Biochemist: The target is a virulence protein from Alistipes, with this sequence: MKNEFGSLSIENGNVTIELSSDGTVWMTQWQIARLFGVFVAAINNNIRSIYKSKHVNEYRTHRMSGYVDFYNLEMIAALSFCVGSMESEAFRKWLLYRPQQKMIVMQVDADDRQKVS

The starting nanobody is: QVQLQESGGGLVQPGGSLRLSCAASGFTLSSSIMSWVRQAPGEGREWVSGILGDGDSKDYADSVKGRFTIARDNVKNTLYLLMDSLKSDDTAVYYCAKLSFLYDGLILTIQRSWGQGTQVTVSS

Structure prediction before any mutation:
Amino acid sequence: MKNEFGSLSIENGNVTIELSSDGTVWMTQWQIARLFGVFVAAINNNIRSIYKSKHVNEYRTHRMSGYVDFYNLEMIAALSFCVGSMESEAFRKWLLYRPQQKMIVMQVDADDRQKVS
Amino acid sequence: QVQLQESGGGLVQPGGSLRLSCAASGFTLSSSIMSWVRQAPGEGREWVSGILGDGDSKDYADSVKGRFTIARDNVKNTLYLLMDSLKSDDTAVYYCAKLSFLYDGLILTIQRSWGQGTQVTVSS
């Protein structure tokens, strides 16, 4: 089954991700709004602000397909820190803690010399 | 090379305040998503707060909202956590964490960097 866009969902604090054939996730602003349980206007406003601040590189994080804007996982991650919801909190925690409960298809190059354990 | 050095921990009574610092080298704070993460004895790690590179986009765990403030100083390249109204449940080692988004062709990798931690102890 071809997976040109991947998928990302959050249910009851659980993050499930399936990477696209090009190794990322591509979502529209409407899909991101549903993901985080917020209005699409909030997503659009934050996308504009994030790109204006140049925190996230627009060239590699945005593309158009069939006249529809898509945003990659780096932009989605940044947005999770800009909107307030239970879903955005769950996603931020997932980014930091690599949860064990779902398929994790992203590679993480973590520093294992941490003093935490 | 990325390095993160936390400081400012200590022993404090309930209701007290502390300011934690995380000195960053090898990158600029404005280019990264930064977080504070804590770990109490015998517990898993708990995300406390995070801030984007723009300095305005930030959030907090429910357990610390209204009591903790995350901030950064771009001139000193230093991240702060201002902790007020401390409770015994806040006793933990506090770590500064950096999220990096690395691209190898089309493949996106999320890389984490952590400091050594600073101990905060809240007891009467």

Structural biologist: All the structures and binding effects we discuss are predicted by computation, and none is measured at the bench.

Biochemist: Numbering each chain sequentially, the first step changes Ser31 to Met and Ile33 to Leu in the binder's CDR1. What happens?

Structural biologist: The pair is computed to be strongly unfavorable. Originally, Ile33 rests against target Phe81, while Ser31 only grazes target His55. The variant has no reliable bound model, so its contacts cannot tell us which mutation is responsible. The starting design remains the parent sequence, the one we build on.

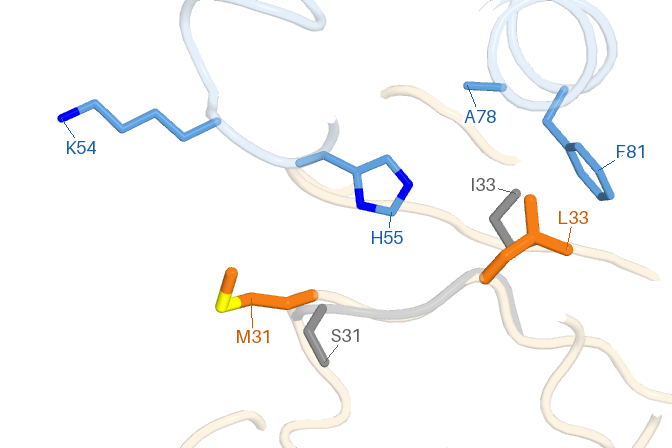
Ser31 to Met and Ile33 to Leu are overlaid on the parent's pose near target His55 and Phe81, with old side chains gray, new ones orange and target residues blue. Here and below, any dashes link polar atoms that lie close in one sampled model; the text goes by what most predictions agree on, which may be fewer bonds.

Biochemist: What about Ser57 to Thr in CDR2, with Tyr103 to Ala in CDR3?

Structural biologist: This step is computed to be highly unfavorable and is discarded. Ser57 barely reaches target Phe81 and Cys82, but Tyr103 lies against target Arg60 and hydrogen bonds to target Asn72 and Glu74. Alanine lacks both the ring and the hydroxyl, making it the likelier cause, though the mutations come together and yield no dependable pose.

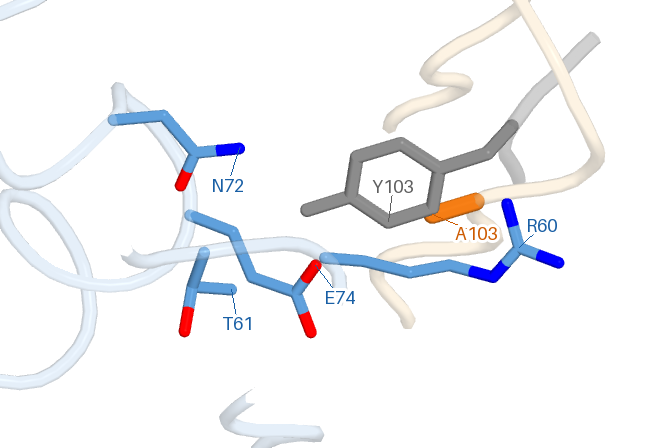
Tyr103 to Ala is shown with target Arg60, Thr61, Asn72 and Glu74.

Biochemist: How do Asp104 to Arg and Leu106 to Gly fare, both in CDR3?

Structural biologist: Together they are computed to be favorable, and both enter the parent sequence. Position 104 has no steady target contact before or after, and glycine only brushes target Asp22, where leucine packed. Those contacts do not explain the gain. A more positive or more flexible loop might suit this acidic neighbor, but that is conjecture.

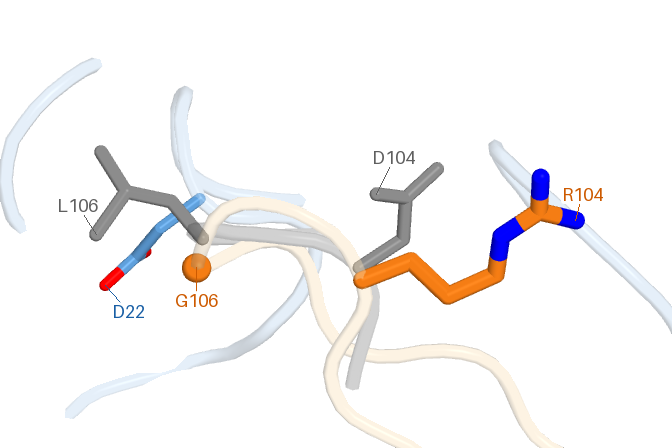
Asp104 to Arg and Leu106 to Gly appear with target Asp22.

Biochemist: Further along CDR3, what does Arg112 to Val do?

Structural biologist: It is computed to be about neutral, so arginine stays. Arg112 packs against target Leu96 and hydrogen bonds to its backbone, but sits near the positive charge of target Arg98. Valine keeps the packing without the bond. The pose shifts, and binder Ile110 gains contact with target Leu73 and Arg98. Less repulsion and new packing may offset the lost bond.

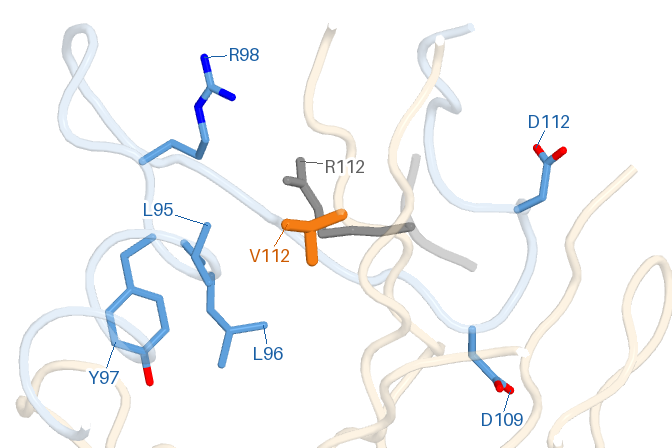
Arg112 to Val is shown with target Leu95, Leu96, Tyr97 and Arg98.

Biochemist: And Leu52 to Asp, in CDR2?

Structural biologist: That mutation is computed to be severely unfavorable, and leucine is retained. Leu52 nestles against target His55, Ala78 and Cys82, whereas the variant cannot be placed with confidence. Aspartate probably pays heavily for shedding water beside this largely nonpolar patch.

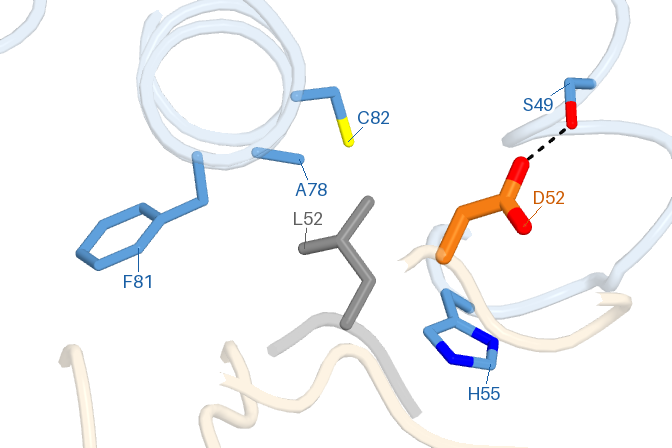
Leu52 to Asp is shown among target His55, Ala78, Phe81 and Cys82.

Biochemist: Suppose CDR3 takes Leu99 to Ile and Arg112 to Asn.

Structural biologist: The combination is computed to be favorable, and both carry forward. Ile99 keeps leucine's contact with target Leu95 and adds target Leu96. Asn112 hydrogen bonds to the backbones of both residues, where arginine bonded only to Leu96, and it brings no positive charge toward target Arg98. Binder Ile110 also gains packing against target Leu73 and Arg98, plus a backbone hydrogen bond to the latter. A neutral donor seems to suit this site, although this step cannot divide the credit.

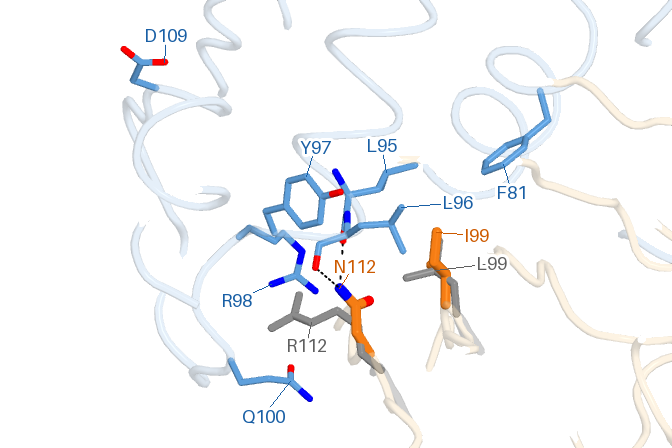
Leu99 to Ile and Arg112 to Asn appear with target Phe81, Leu95, Leu96 and Arg98.

Biochemist: What comes of Ser35 to Phe, in CDR1?

Structural biologist: It is computed to be favorable, so Phe35 joins the parent sequence. Serine packed only against target Leu96, while the ring reaches target Phe81 and Arg92 too. It plausibly fills space between two target helices. Nearby packing rearranges: binder Val37 gains target Leu96, and binder Asp59 replaces binder Trp47 against target Arg92. Binder Ile99 and Trp114 lose target Leu96 and Tyr97, respectively.

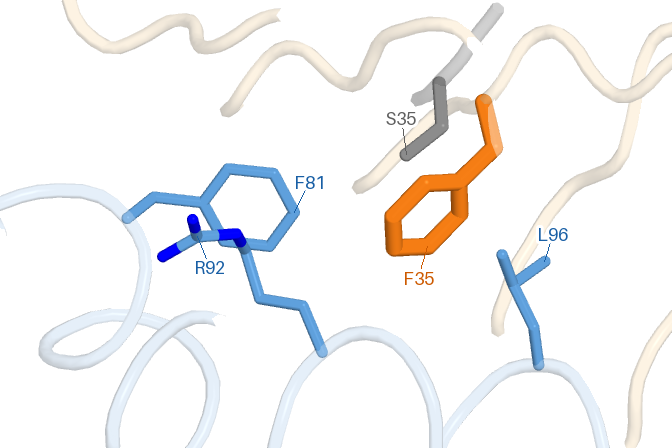
Ser35 to Phe is shown with target Phe81, Arg92 and Leu96.

Biochemist: What is the effect of Tyr103 to Phe in CDR3?

Structural biologist: The change is computed to be strongly unfavorable, and tyrosine stays. The ring still lies against target Arg60, but the hydrogen bonds to target Asn72 and Glu74 disappear. A new backbone hydrogen bond from binder Phe101 to target Arg60 does not compensate. Since only the hydroxyl is removed, its bonds appear to matter greatly.

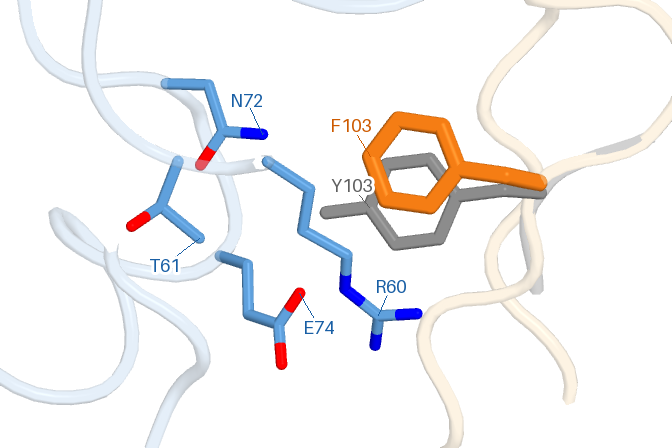
Tyr103 to Phe appears beside target Arg60, Thr61, Asn72 and Glu74.

Biochemist: How about Ile33 to Lys in CDR1 and Gly106 to Lys in CDR3?

Structural biologist: This pair is computed to be unfavorable, and neither is kept. Lys33 preserves isoleucine's contacts with target Ala77 and Phe81 and adds target Ala78, while position 106 still just skims target Asp22. A charge on that nonpolar surface may cost more than the extra contact provides, but Lys106 could also contribute by restricting the loop.

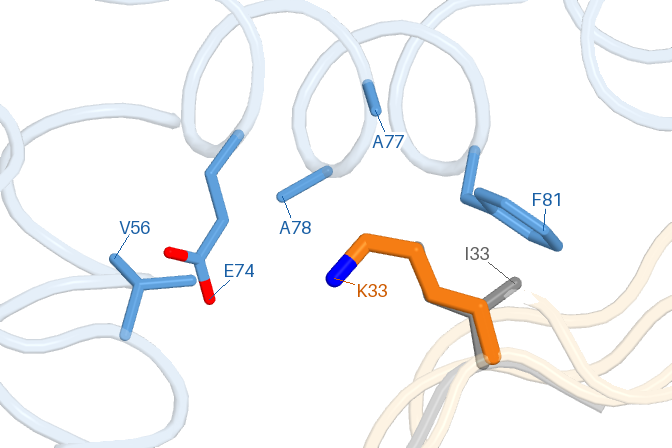
Ile33 to Lys is shown with target Glu74, Ala77, Ala78 and Phe81.

Biochemist: What if CDR3 gets an original residue back, with Asn112 to Arg?

Structural biologist: The reversal is computed to be unfavorable, so asparagine remains. Both residues bond to the backbone of target Leu95 and Leu96. In this parent sequence, however, asparagine also touches target Gln100 and hydrogen bonds to target Arg98, whereas arginine brings a like charge near Arg98. Binder Ile110 loses its backbone bond to that residue too. This isolates a predicted benefit of Asn112, probably from its better match to target Arg98.

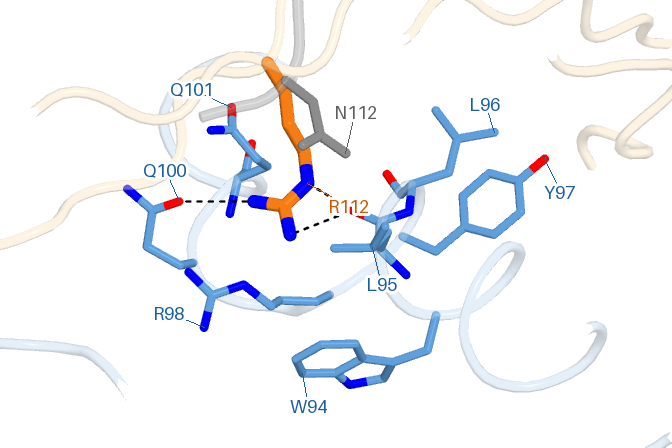
Asn112 to Arg appears with target Leu95, Leu96, Arg98 and Gln100.

Biochemist: And Asn112 to Arg together with Phe35 to Ser in CDR1?

Structural biologist: That is computed to be very unfavorable, and the parent sequence stands. Serine gives up the ring's packing against target Phe81, Arg92 and Leu96. The pose shifts, Arg112 keeps only the hydrogen bond to the target Leu95 backbone, and binder Ile110 loses target Arg98. The drop exceeds that for Asn112 to Arg alone, supporting a separate contribution from Phe35.

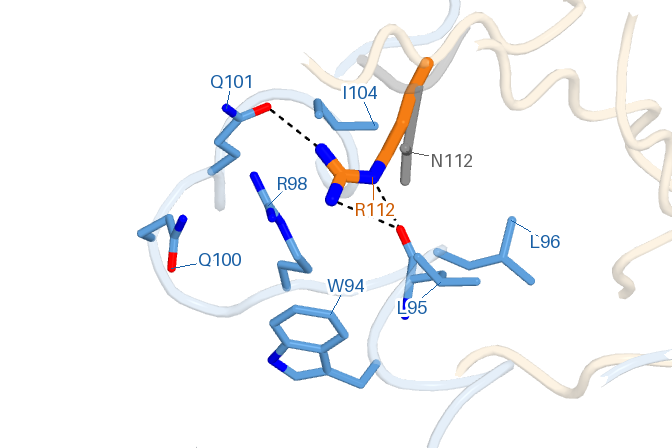
Asn112 to Arg in this double mutant is shown with target Leu95, Leu96, Arg98 and Gln100.

Biochemist: What happens with Leu52 to Asp in CDR2 plus Asn112 to Leu in CDR3?

Structural biologist: They are computed to be severely unfavorable and are dropped. Here Leu52 contacts target Ala78 and Phe81, while Asn112 bonds to target Leu95, Leu96 and Arg98. No trustworthy pose emerges for the variant. A leucine side chain cannot make those bonds, but Asp52 alone was already very damaging, so the cost of Leu112 is unknown.

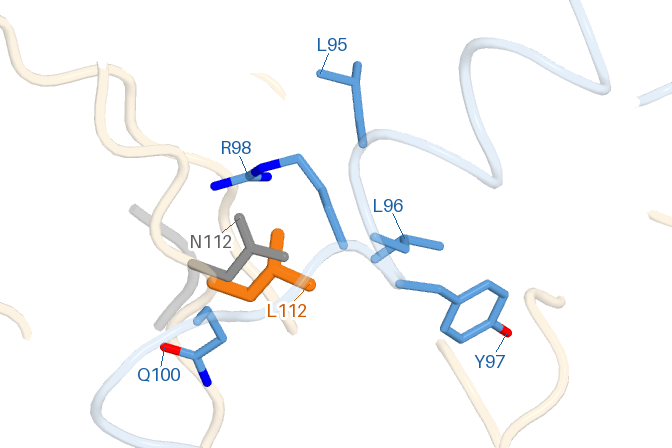
Asn112 to Leu is overlaid on the parent's pose near target Leu95, Leu96, Arg98 and Gln100.

Biochemist: Take Ile33 to Val in CDR1 and Asp54 to Lys in CDR2. What is predicted?

Structural biologist: This step is computed to be strongly unfavorable and is not adopted. The shorter valine keeps target Phe81 but loses target Ala77. Asp54 only grazed target His55, and lysine finds no steady partner. The pose also shifts, with binder Tyr103 now packing against target Glu74. Poorer filling at position 33 may contribute, but these modest contact changes do not fully explain so large a loss.

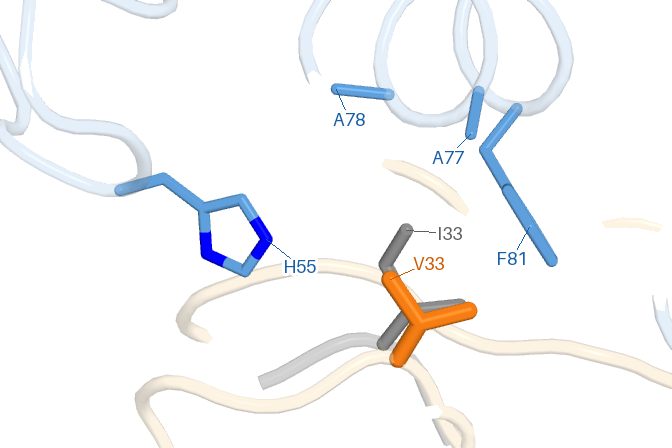
Ile33 to Val is shown with target His55, Ala77, Ala78 and Phe81.

Biochemist: What about Asp54 to Asn in CDR2 with Tyr103 to Asp in CDR3?

Structural biologist: The result is computed to be unfavorable, leaving the parent sequence unchanged. Asn54 stays peripheral, brushing target Ser53 as well as His55. Asp103 scarcely reaches target Arg60 and loses the bonds to target Asn72 and Glu74, which again suggests that tyrosine matters. The contacts do not explain why this pair costs less than phenylalanine at 103.

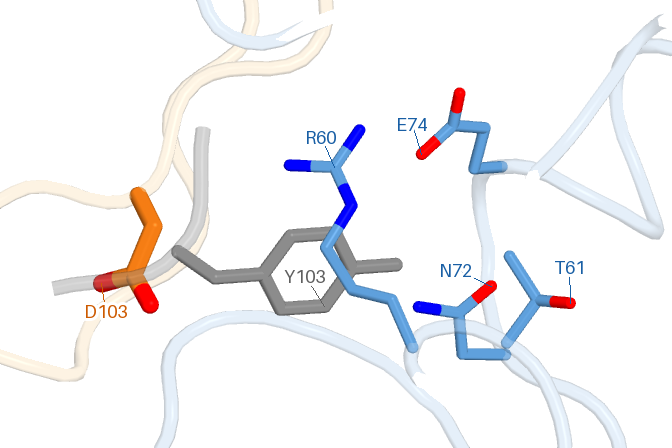
Tyr103 to Asp appears with target Arg60, Thr61, Asn72 and Glu74.

Biochemist: How does CDR3 respond to Ile110 to Val and Asn112 to Val?

Structural biologist: These are computed to be highly unfavorable, and neither carries forward. Position 110 trades target Leu73 and Arg98 for target Leu95, and Val112 loses asparagine's hydrogen bonds along with any steady contact. The binder shifts, gaining backbone bonds from its Ser31 and Ser32 to target His55, while its Ile33 leaves target Ala77 and its Leu52 leaves target Ala78 and Phe81. Valine at 112 earlier only matched arginine, which asparagine outperforms, so either mutation could contribute.

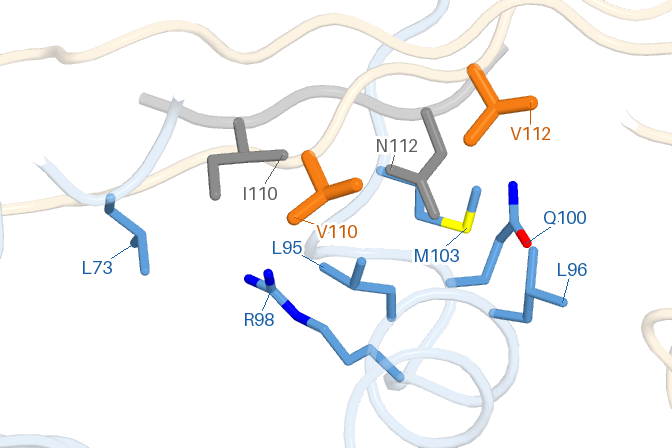
Ile110 to Val and Asn112 to Val are shown with target Leu73, Leu95, Leu96 and Arg98.

Biochemist: And Phe101 to Ile, also in CDR3?

Structural biologist: It is computed to be strongly unfavorable, so phenylalanine stays. The ring lies against target Glu74 and Ala77. Isoleucine touches these plus target Ala78 and Phe81, but the pose moves. Despite some new contacts elsewhere, binder Leu52, Asp59 and Tyr103 lose their packing against target Phe81, Arg92 and Arg60, respectively. The flat ring may seat the whole interface in a way the branched side chain cannot.

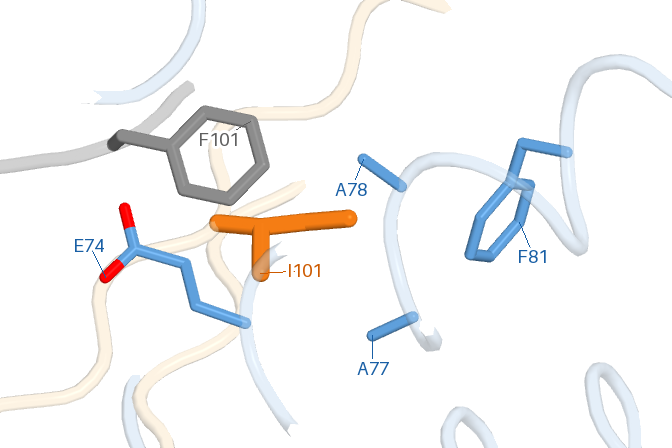
Phe101 to Ile is shown with target Glu74, Ala77, Ala78 and Phe81, with the old binder overlaid on the new pose.

Biochemist: Which design is best overall?

Structural biologist: The one carrying Ser35 to Phe, Leu99 to Ile, Asp104 to Arg, Leu106 to Gly and Arg112 to Asn. It is computed to be far more favorable than the start, and its interface is modelled with confidence. Its sequence is: QVQLQESGGGLVQPGGSLRLSCAASGFTLSSSIMFWVRQAPGEGREWVSGILGDGDSKDYADSVKGRFTIARDNVKNTLYLLMDSLKSDDTAVYYCAKISFLYRGGILTIQNSWGQGTQVTVSS

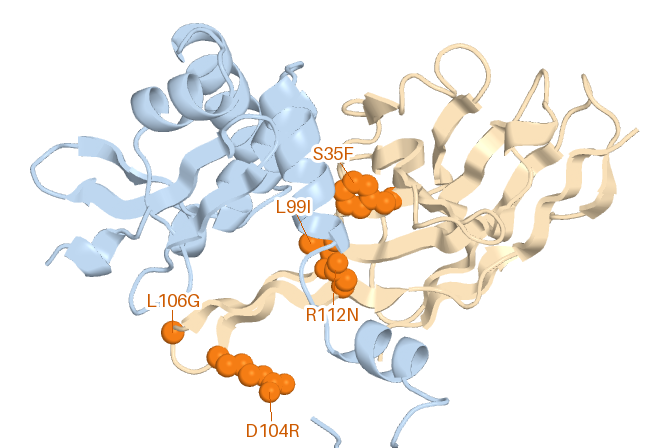
The whole final complex has the target in pale blue and the binder in pale orange, with side chains that differ from the start as orange spheres.

Biochemist: So what does this target want from a binder?

Structural biologist: The predictions favor well-fitted hydrophobic side chains over target Ala77, Ala78, Phe81, Leu95 and Leu96. On the binder, that means aromatic rings at 35 and 101 and leucine at 52, with isoleucines at 33 and 99 supported only by paired mutations. The same caution applies to binder Ile110, against target Leu73 and Arg98, and to the favored Arg104 and Gly106 pair.

Around that patch, they favor specific polar partners. Binder Tyr103 offers a hydroxyl to target Asn72 and Glu74, and neutral Asn112 bonds to target Arg98 and the backbone of target Leu95 and Leu96. Binder Asp59 forms a salt bridge with target Arg92, and framework Val37, Arg45 and Trp47 cover target Leu96 and Tyr97, though no step tests those positions.

The predictions argue against aspartate at 52, losing the hydroxyl at 103, replacing asparagine with a positive charge at 112, and probably charging or shortening position 33. They also favor preserving the overall fit over simply touching more target residues.